# Mutating a minibinder against a DinB-like protein

The target is a DinB-like domain-containing protein, and the starting design is a helical minibinder of 70 residues.

Target sequence: MSFDLDNAIALLERTPASLNELLRDLPKSWTQTTEGDGSWTVYGVVGHLIHGERTDWIPRVKRILEYGESKAFDPFDREAQDRESVGKTLPQLLDEFAAVRAENIATLRALNLHGDDFEKKGTHLRLGTVTLGNLLATWATHDLTHLHQISRIMAHQLREEVGPWTAFLGVLKCNGHSE

Starting design: SWTPAEEKEVAVVMDALAKNAEFRKKISAYYDKGDDATLRAFAAKYLTPLQVDLLGAWLKKYGNGDPDHR

Co-folded model of the target and the binder:
Amino acid sequence: MSFDLDNAIALLERTPASLNELLRDLPKSWTQTTEGDGSWTVYGVVGHLIHGERTDWIPRVKRILEYGESKAFDPFDREAQDRESVGKTLPQLLDEFAAVRAENIATLRALNLHGDDFEKKGTHLRLGTVTLGNLLATWATHDLTHLHQISRIMAHQLREEVGPWTAFLGVLKCNGHSE
Amino acid sequence: SWTPAEEKEVAVVMDALAKNAEFRKKISAYYDKGDDATLRAFAAKYLTPLQVDLLGAWLKKYGNGDPDHR
Repeated sequence: MSFDLDNAIALLERTPASLNELLRDLPKSWTQTTEGDGSWTVYGVVGHLIHGERTDWIPRVKRILEYGESKAFDPFDREAQDRESVGKTLPQLLDEFAAVRAENIATLRALNLHGDDFEKKGTHLRLGTVTLGNLLATWATHDLTHLHQISRIMAHQLREEVGPWTAFLGVLKCNGHSE
Repeated sequence: SWTPAEEKEVAVVMDALAKNAEFRKKISAYYDKGDDATLRAFAAKYLTPLQVDLLGAWLKKYGNGDPDHR
């Protein structure tokens, strides 16, 4: 099945509401805790999503459209949220993410991308040559991987309380990464 | 953050990653394996000692690349 931009946008435009409904009023015991070993809090994950929203997706789309492979993407600062989220509440972060996502989707639609565009190539400093279709599919999948991460962090908080049901709860048995 | 002199040397490292597919592929493979000694020895064939150190620091900050985290 070829890449379907409208299908990807359908998912992308729903992520902010999904996060808001799940997270907005949860106690800090859910949102300010980690799964250990240098991992992030749910709060940290939302901050990460905002930074990616401002610095990754649309800027990289435009980089491919303007330069093709001749100018690689700028590197991504995966720790920026540690600085940029300081002093903000989780509701403020959720509102910010929704606003930036809406702006980005409006920008994406205004570009009027079509089938030939998705094969246009860019350069990633680690992955090498990628296509615009790869980038856009990754944008949608990135939402899902972080929803999984959020689920994993939250499930971790109950890891002892579920008792013997640990055997059946896959979210407690995966490290939540590409396994 | 980098000093201006270090930024110049980092730009050389970034250019090597962008333009030399063999260099990029090997550095990425050694980084993914966690094989720092091999990575640094291989990088030294292309880069000055300062640039090798800056590559290591760059990989620590940016090596996971895209927002997908483990």

Binder helices 1, 2 and 4 lie against two target loops, one carrying L125 and R126, the other P75, F76 and D77. Binder helix 5 reaches toward target H48 and H142. Every structure and every change in binding here is computed, not measured. Each trial mutates the best design so far, called the reference.

## Trial 1

Problem. Binder R24 rests against target L125, R126 and G128, while binder R70 makes a backbone hydrogen bond with target H177. What does R24→M/R70→E do?

Solution. It comes out behind in the prediction, with no reliable placement on the target. Either arginine may matter, but their effects cannot be separated.

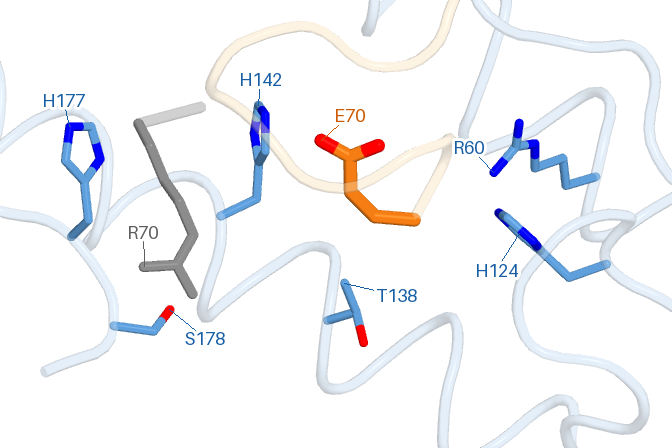
R70→E near target R60, H142 and H177, with the old side chain gray, the new one orange and target residues blue. Throughout, dashed lines are the polar contacts of just the one model drawn; the text goes by what most predictions agree on, which may be fewer bonds.

## Trial 2

Problem. Binder A18 grazes target A72, T123 and L125, and binder R24 also meets that leucine. How does A18→F/R24→N fare?

Solution. The result is a predicted loss and an uncertain pose. Asparagine may be too short to cover the loop, or phenylalanine may crowd it.

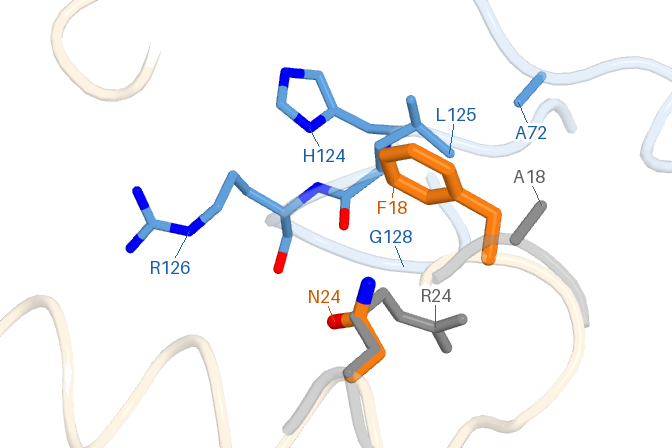
A18→F/R24→N beside target A72, L125 and R126.

## Trial 3

Problem. Binder L17 and R24 both touch target L125, and binder D68 brushes target H142 and T145. What follows from L17→Y/R24→L/D68→F?

Solution. The variant falls behind in the prediction and cannot be placed confidently. Replacing R24 is common to the trials so far, which implicates it without isolating it.

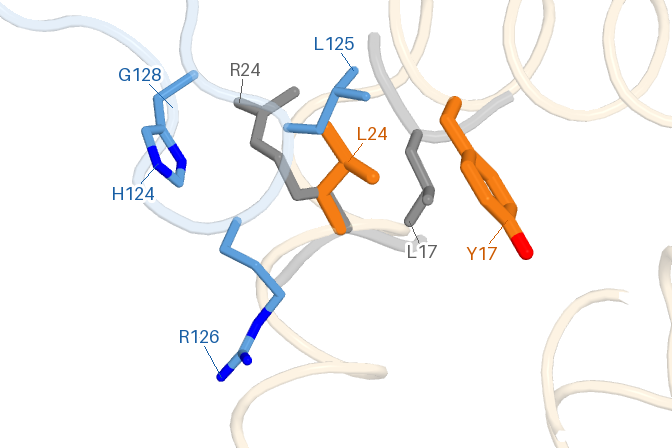
L17→Y/R24→L beside target L125, R126 and G128.

## Trial 4

Problem. Binder S28, in helix 2, hydrogen-bonds to target R126, and binder H69, in helix 5, leans on target R78. What is the effect of S28→W/H69→Y?

Solution. A large predicted gain makes this the reference. W28 lies against target R126 and hydrogen-bonds to the backbone of target L125, while Y69 only skims target R78. A backbone hydrogen bond forms between binder N64 and target R78, and one between binder G63 and target R126 disappears. Tryptophan plausibly suits this loop by offering both a broad face and a hydrogen-bond donor, though neither mutation is tested alone.

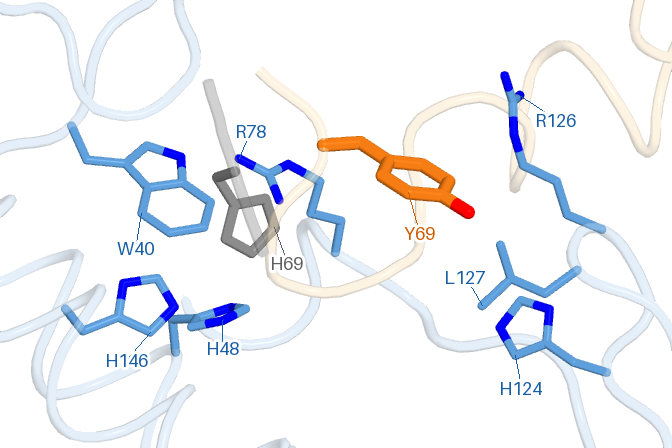
H69→Y with target H48, R78 and H146.

## Trial 5

Problem. Binder R24 lies along target R126, and binder D32 forms a salt bridge with it. What happens with R24→N/D32→Y?

Solution. The predicted loss is large, and no dependable pose emerges. Changing two partners of that arginine together may loosen helix 2's hold.

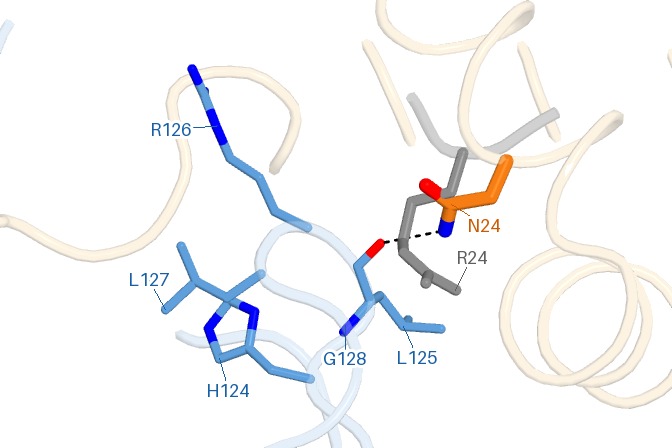
R24→N beside the target loop from H124 to G128.

## Trial 6

Problem. What if D32→Q alone removes the binder's charge from that salt bridge?

Solution. The prediction is about level, so the reference keeps D32. Q32 only grazes target R126 and E179. Binder Y69 picks up target R152 and H177, while binder N64 loses its hydrogen bond. The salt bridge appears dispensable, or the new contacts offset its loss.

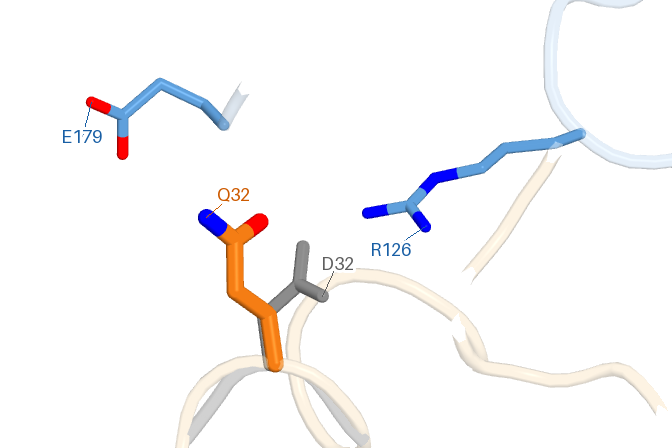
D32→Q with target R126 and E179.

## Trial 7

Problem. Binder M14, in helix 1, sits against target P75 and L125. How does M14→E compare?

Solution. It comes out ahead in the prediction and becomes the reference. E14 still touches target L125 but leaves P75. The contacts do not explain the gain; perhaps glutamate better suits a partly exposed position.

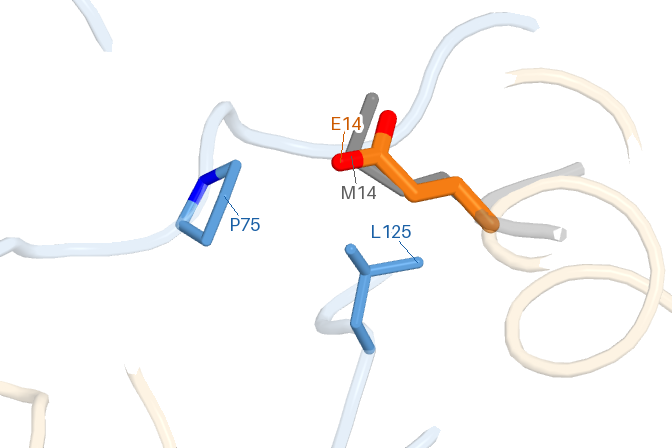
M14→E beside target P75 and L125.

## Trial 8

Problem. Binder E14 touches target L125, and binder K61 brushes target D77. Binder D66 forms a salt bridge with target R60 and a hydrogen bond with H124, close to the target's like-charged D56. What does E14→D/K61→I/D66→L do?

Solution. It lands far behind in the prediction, with its placement unresolved. Leucine cannot make D66's polar bonds, and aspartate favors helices less than glutamate, so several causes are possible.

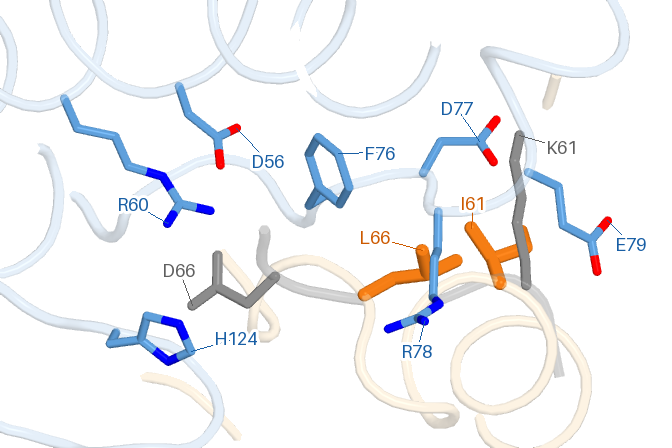
K61→I/D66→L with target D56, R60, D77 and H124.

## Trial 9

Problem. Binder D32 pairs with target R126, while the binder's terminal R70 now only skims target residues including R152 and H177. What comes of D32→L/R70→D?

Solution. Predicted binding is essentially unchanged, and the reference stands. L32 rests on target R126, D70 has no lasting contact, and the pose shifts, parting binder D66 from target D56, R60 and H124. Neither original charge seems essential here.

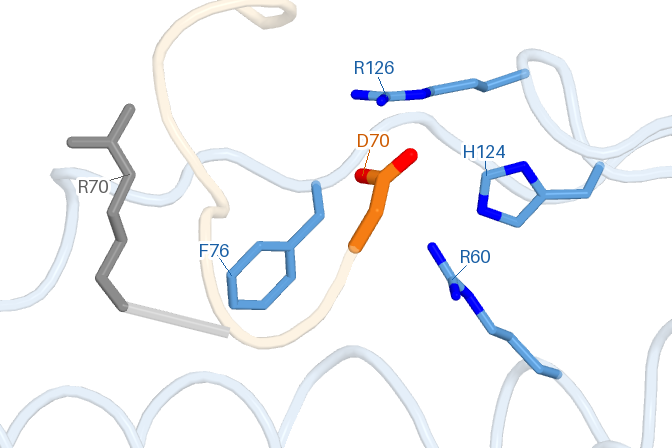
R70→D with target R60, F76, H124 and R126.

## Trial 10

Problem. Binder L17 and R24 meet target L125, and binder Y62 covers target P75, F76 and D77. How does L17→A/R24→P/Y62→S fare?

Solution. A large predicted loss follows, without a trustworthy pose. The smaller side chains probably give up packing on both loops, and proline may disrupt helix 2.

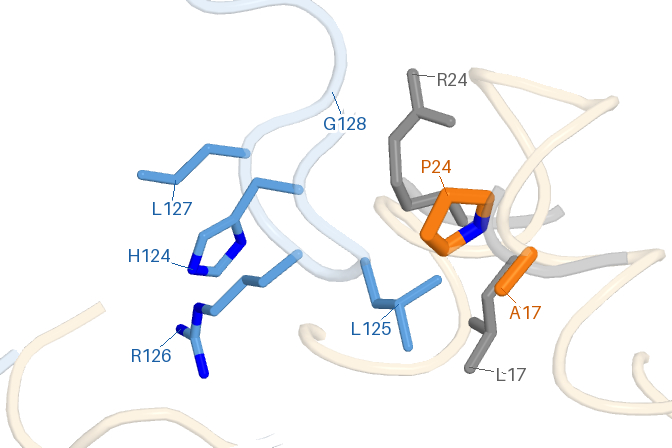
L17→A/R24→P beside target L125, R126 and G128.

## Trial 11

Problem. Binder E14 touches target L125, binder D32 pairs with target R126, and binder W58 spans target P75 and L125. What about E14→W/D32→I/W58→A?

Solution. This comes out far behind in the prediction. W14 reaches target P75 and L125, and I32 meets target R126, but A58 loses contact and the pose shifts. Since position 32 tolerates glutamine and leucine, a reasonable inference is that a tryptophan on helix 1 cannot replace the one on helix 4.

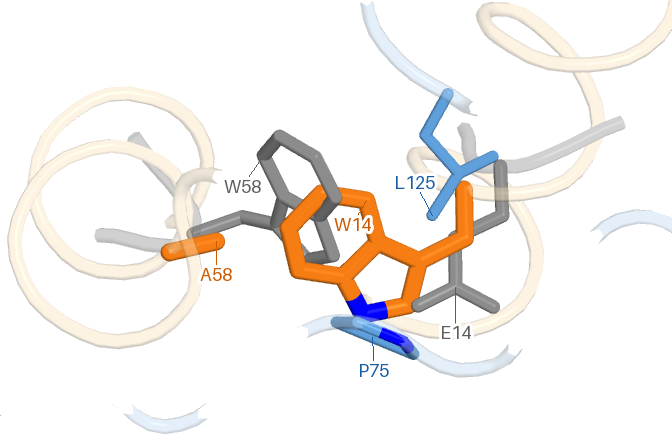
E14→W/W58→A beside target P75 and L125.

## Trial 12

Problem. Binder A57 has no steady partner, and binder G65 grazes target F76 and R78. Binder P67 sits against target D56, F76 and H142, with a backbone hydrogen bond to the last. What does A57→K/G65→Y/P67→D do?

Solution. It brings a large predicted gain, and all three mutations enter the reference. In a shifted pose, Y65 lies against target H124 and R126, D67 forms a salt bridge with target R78, and K57 stays free. Binder K61 now pairs with target E79 and binder D68 engages target H48, while binder D66 leaves its former neighbors. Added aromatic packing and charge pairing may seat helix 5 better, but no single mutation can take the credit.

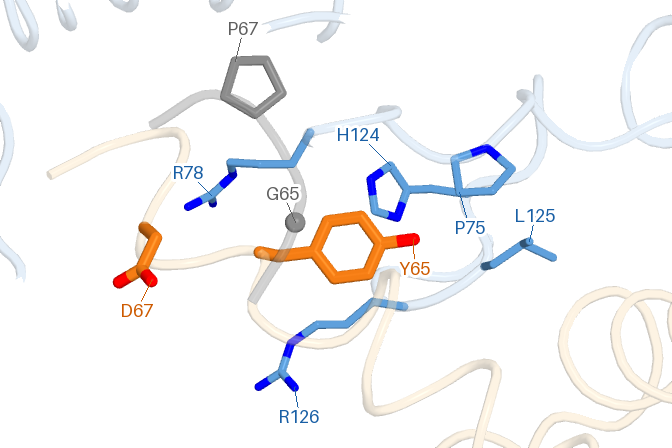
G65→Y/P67→D with target R78, H124 and R126.

## Trial 13

Problem. Binder W28 holds target L125 and R126. Binder Y69 now rests on target H142 and makes a backbone hydrogen bond with T145. What follows from W28→N/Y69→T?

Solution. The prediction puts it far behind, with no convincing placement. Small polar side chains probably cannot replace the rings' surface, though either mutation could be responsible.

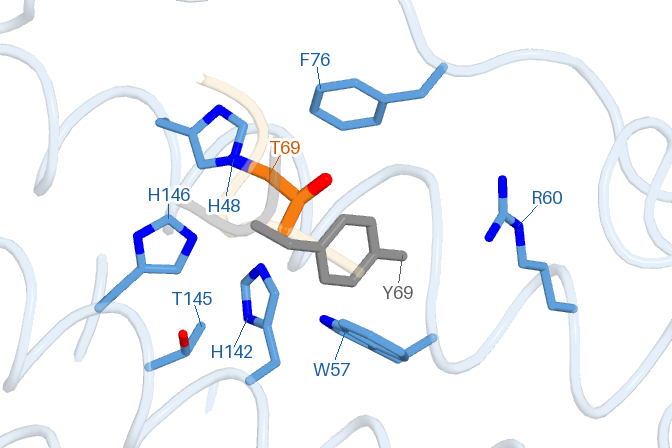
Y69→T with target H142, T145 and H146.

## Trial 14

Problem. Binder Y62, in helix 4, lies across target P75, F76 and D77. How does Y62→I compare?

Solution. This one mutation causes a large predicted loss. I62 reaches only target P75, the pose shifts, and contacts elsewhere break, including binder K61's salt bridge. The ring's reach along the loop seems to position the surrounding interface.

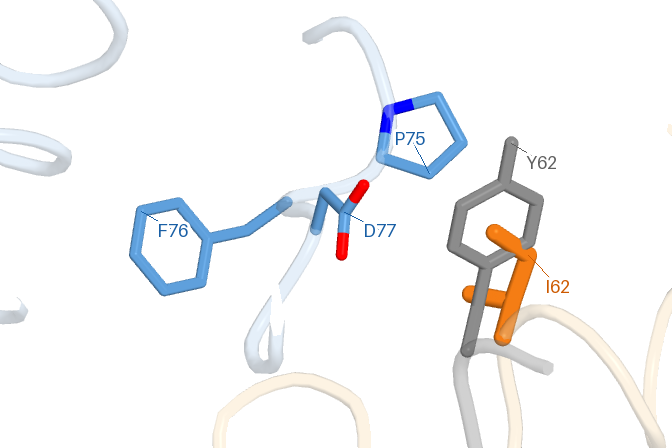
Y62→I beside target P75, F76 and D77.

## Trial 15

Problem. Binder D68 forms a salt bridge with target R78, touches target H48 and F76, and makes backbone hydrogen bonds with target H48, H142 and H146. What does D68→T do?

Solution. It comes out behind in the prediction. T68 merely brushes target H142, T145 and H177, and binder Y69 and R70 lose backbone hydrogen bonds. Aspartate's charge likely helps anchor the binder's tail in this pose.

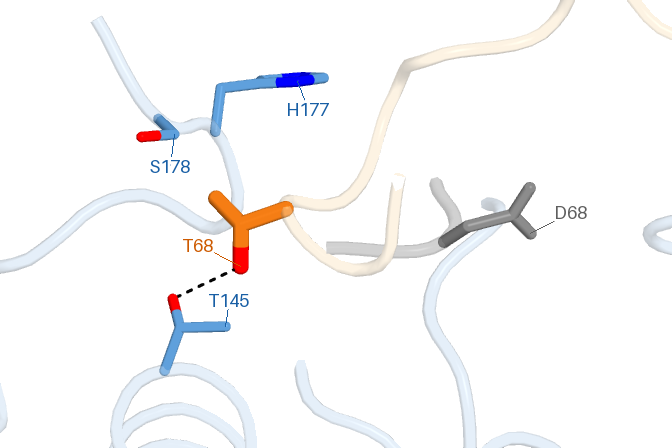
D68→T with target T145, H177 and S178.

## Trial 16

Problem. Binder R24 covers target L125, R126 and G128, and binder Y69 meets target H142 and T145. What is the effect of R24→F/Y69→H?

Solution. The predicted loss is large. The pose shifts, with F24 on target R126, L127 and G128, and H69 on target H177. Binder D68 gains a salt bridge with target R152, but binder L17 and K61 lose their partners, and binder R70 nears the like-charged target R78. Either mutation may pull the interface out of register.

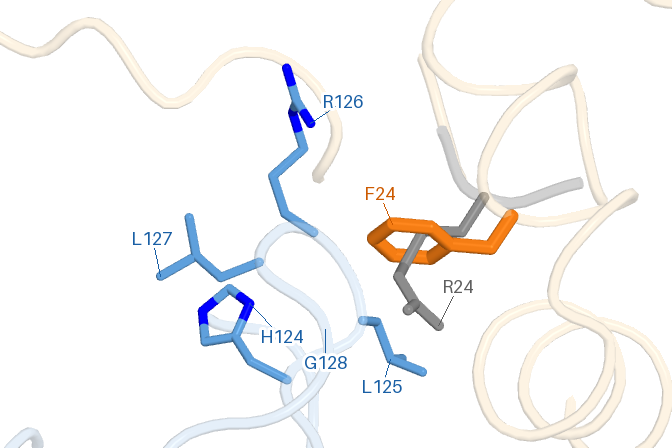
R24→F beside the target loop from H124 to G128.

## Trial 17

Problem. Binder A18 skims target L125, binder W28 bonds to that residue's backbone, and binder Y62 covers target P75 to D77. How does A18→S/W28→Q/Y62→I fare?

Solution. It falls far behind in the prediction, and its pose is uncertain. Y62→I is costly alone and may be explanation enough.

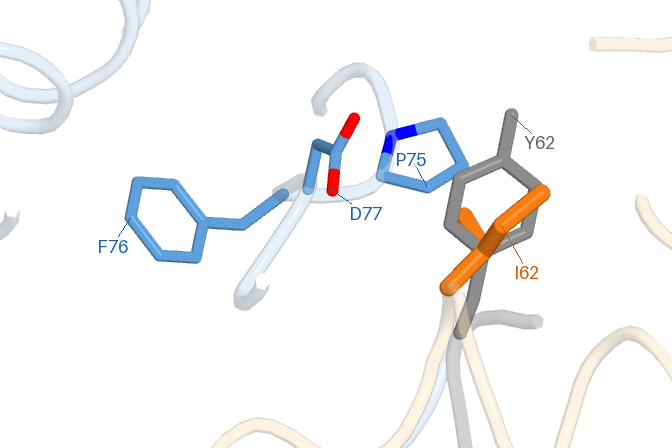
Y62→I with target P75, F76 and D77.

## The resulting design

The best design comes from trial 12 and is far ahead of the start in the prediction, with a confidently modelled interface. It carries M14→E/S28→W/A57→K/G65→Y/P67→D/H69→Y.

Final design: SWTPAEEKEVAVVEDALAKNAEFRKKIWAYYDKGDDATLRAFAAKYLTPLQVDLLGKWLKKYGNYDDDYR

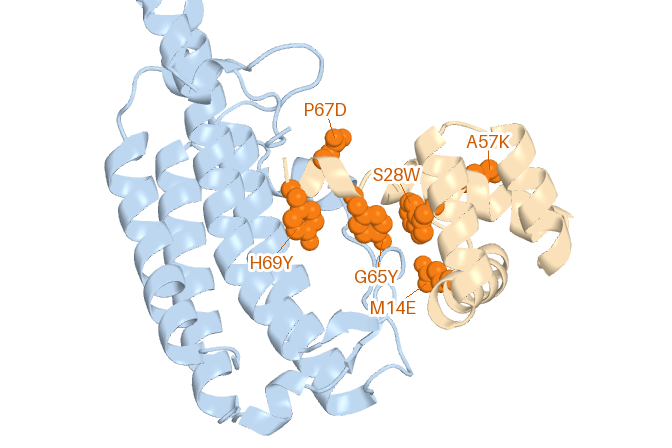
The final complex, with the target pale blue, the binder pale orange and side chains that differ from the start as orange spheres.

## What this target wants

The predictions favor broad side chains over both target loops. Binder L17, R24, W28 and Y65 cover the loop around target L125 and R126, binder W58 bridges to target P75, and binder Y62 extends along target P75 to D77. Support for Y62 is direct, while the others are judged from combined mutations.

They also favor glutamate at binder position 14, aspartates at 67 and 68 facing target R78, and tyrosine at 69 against target H142. Binder position 32 is more forgiving, accepting glutamine or leucine.

The changes to avoid, by these predictions, are shrinking the binder's interface aromatics, trading D68 for threonine, and replacing R24: every variant lacking that arginine falls behind, although each also carries other mutations.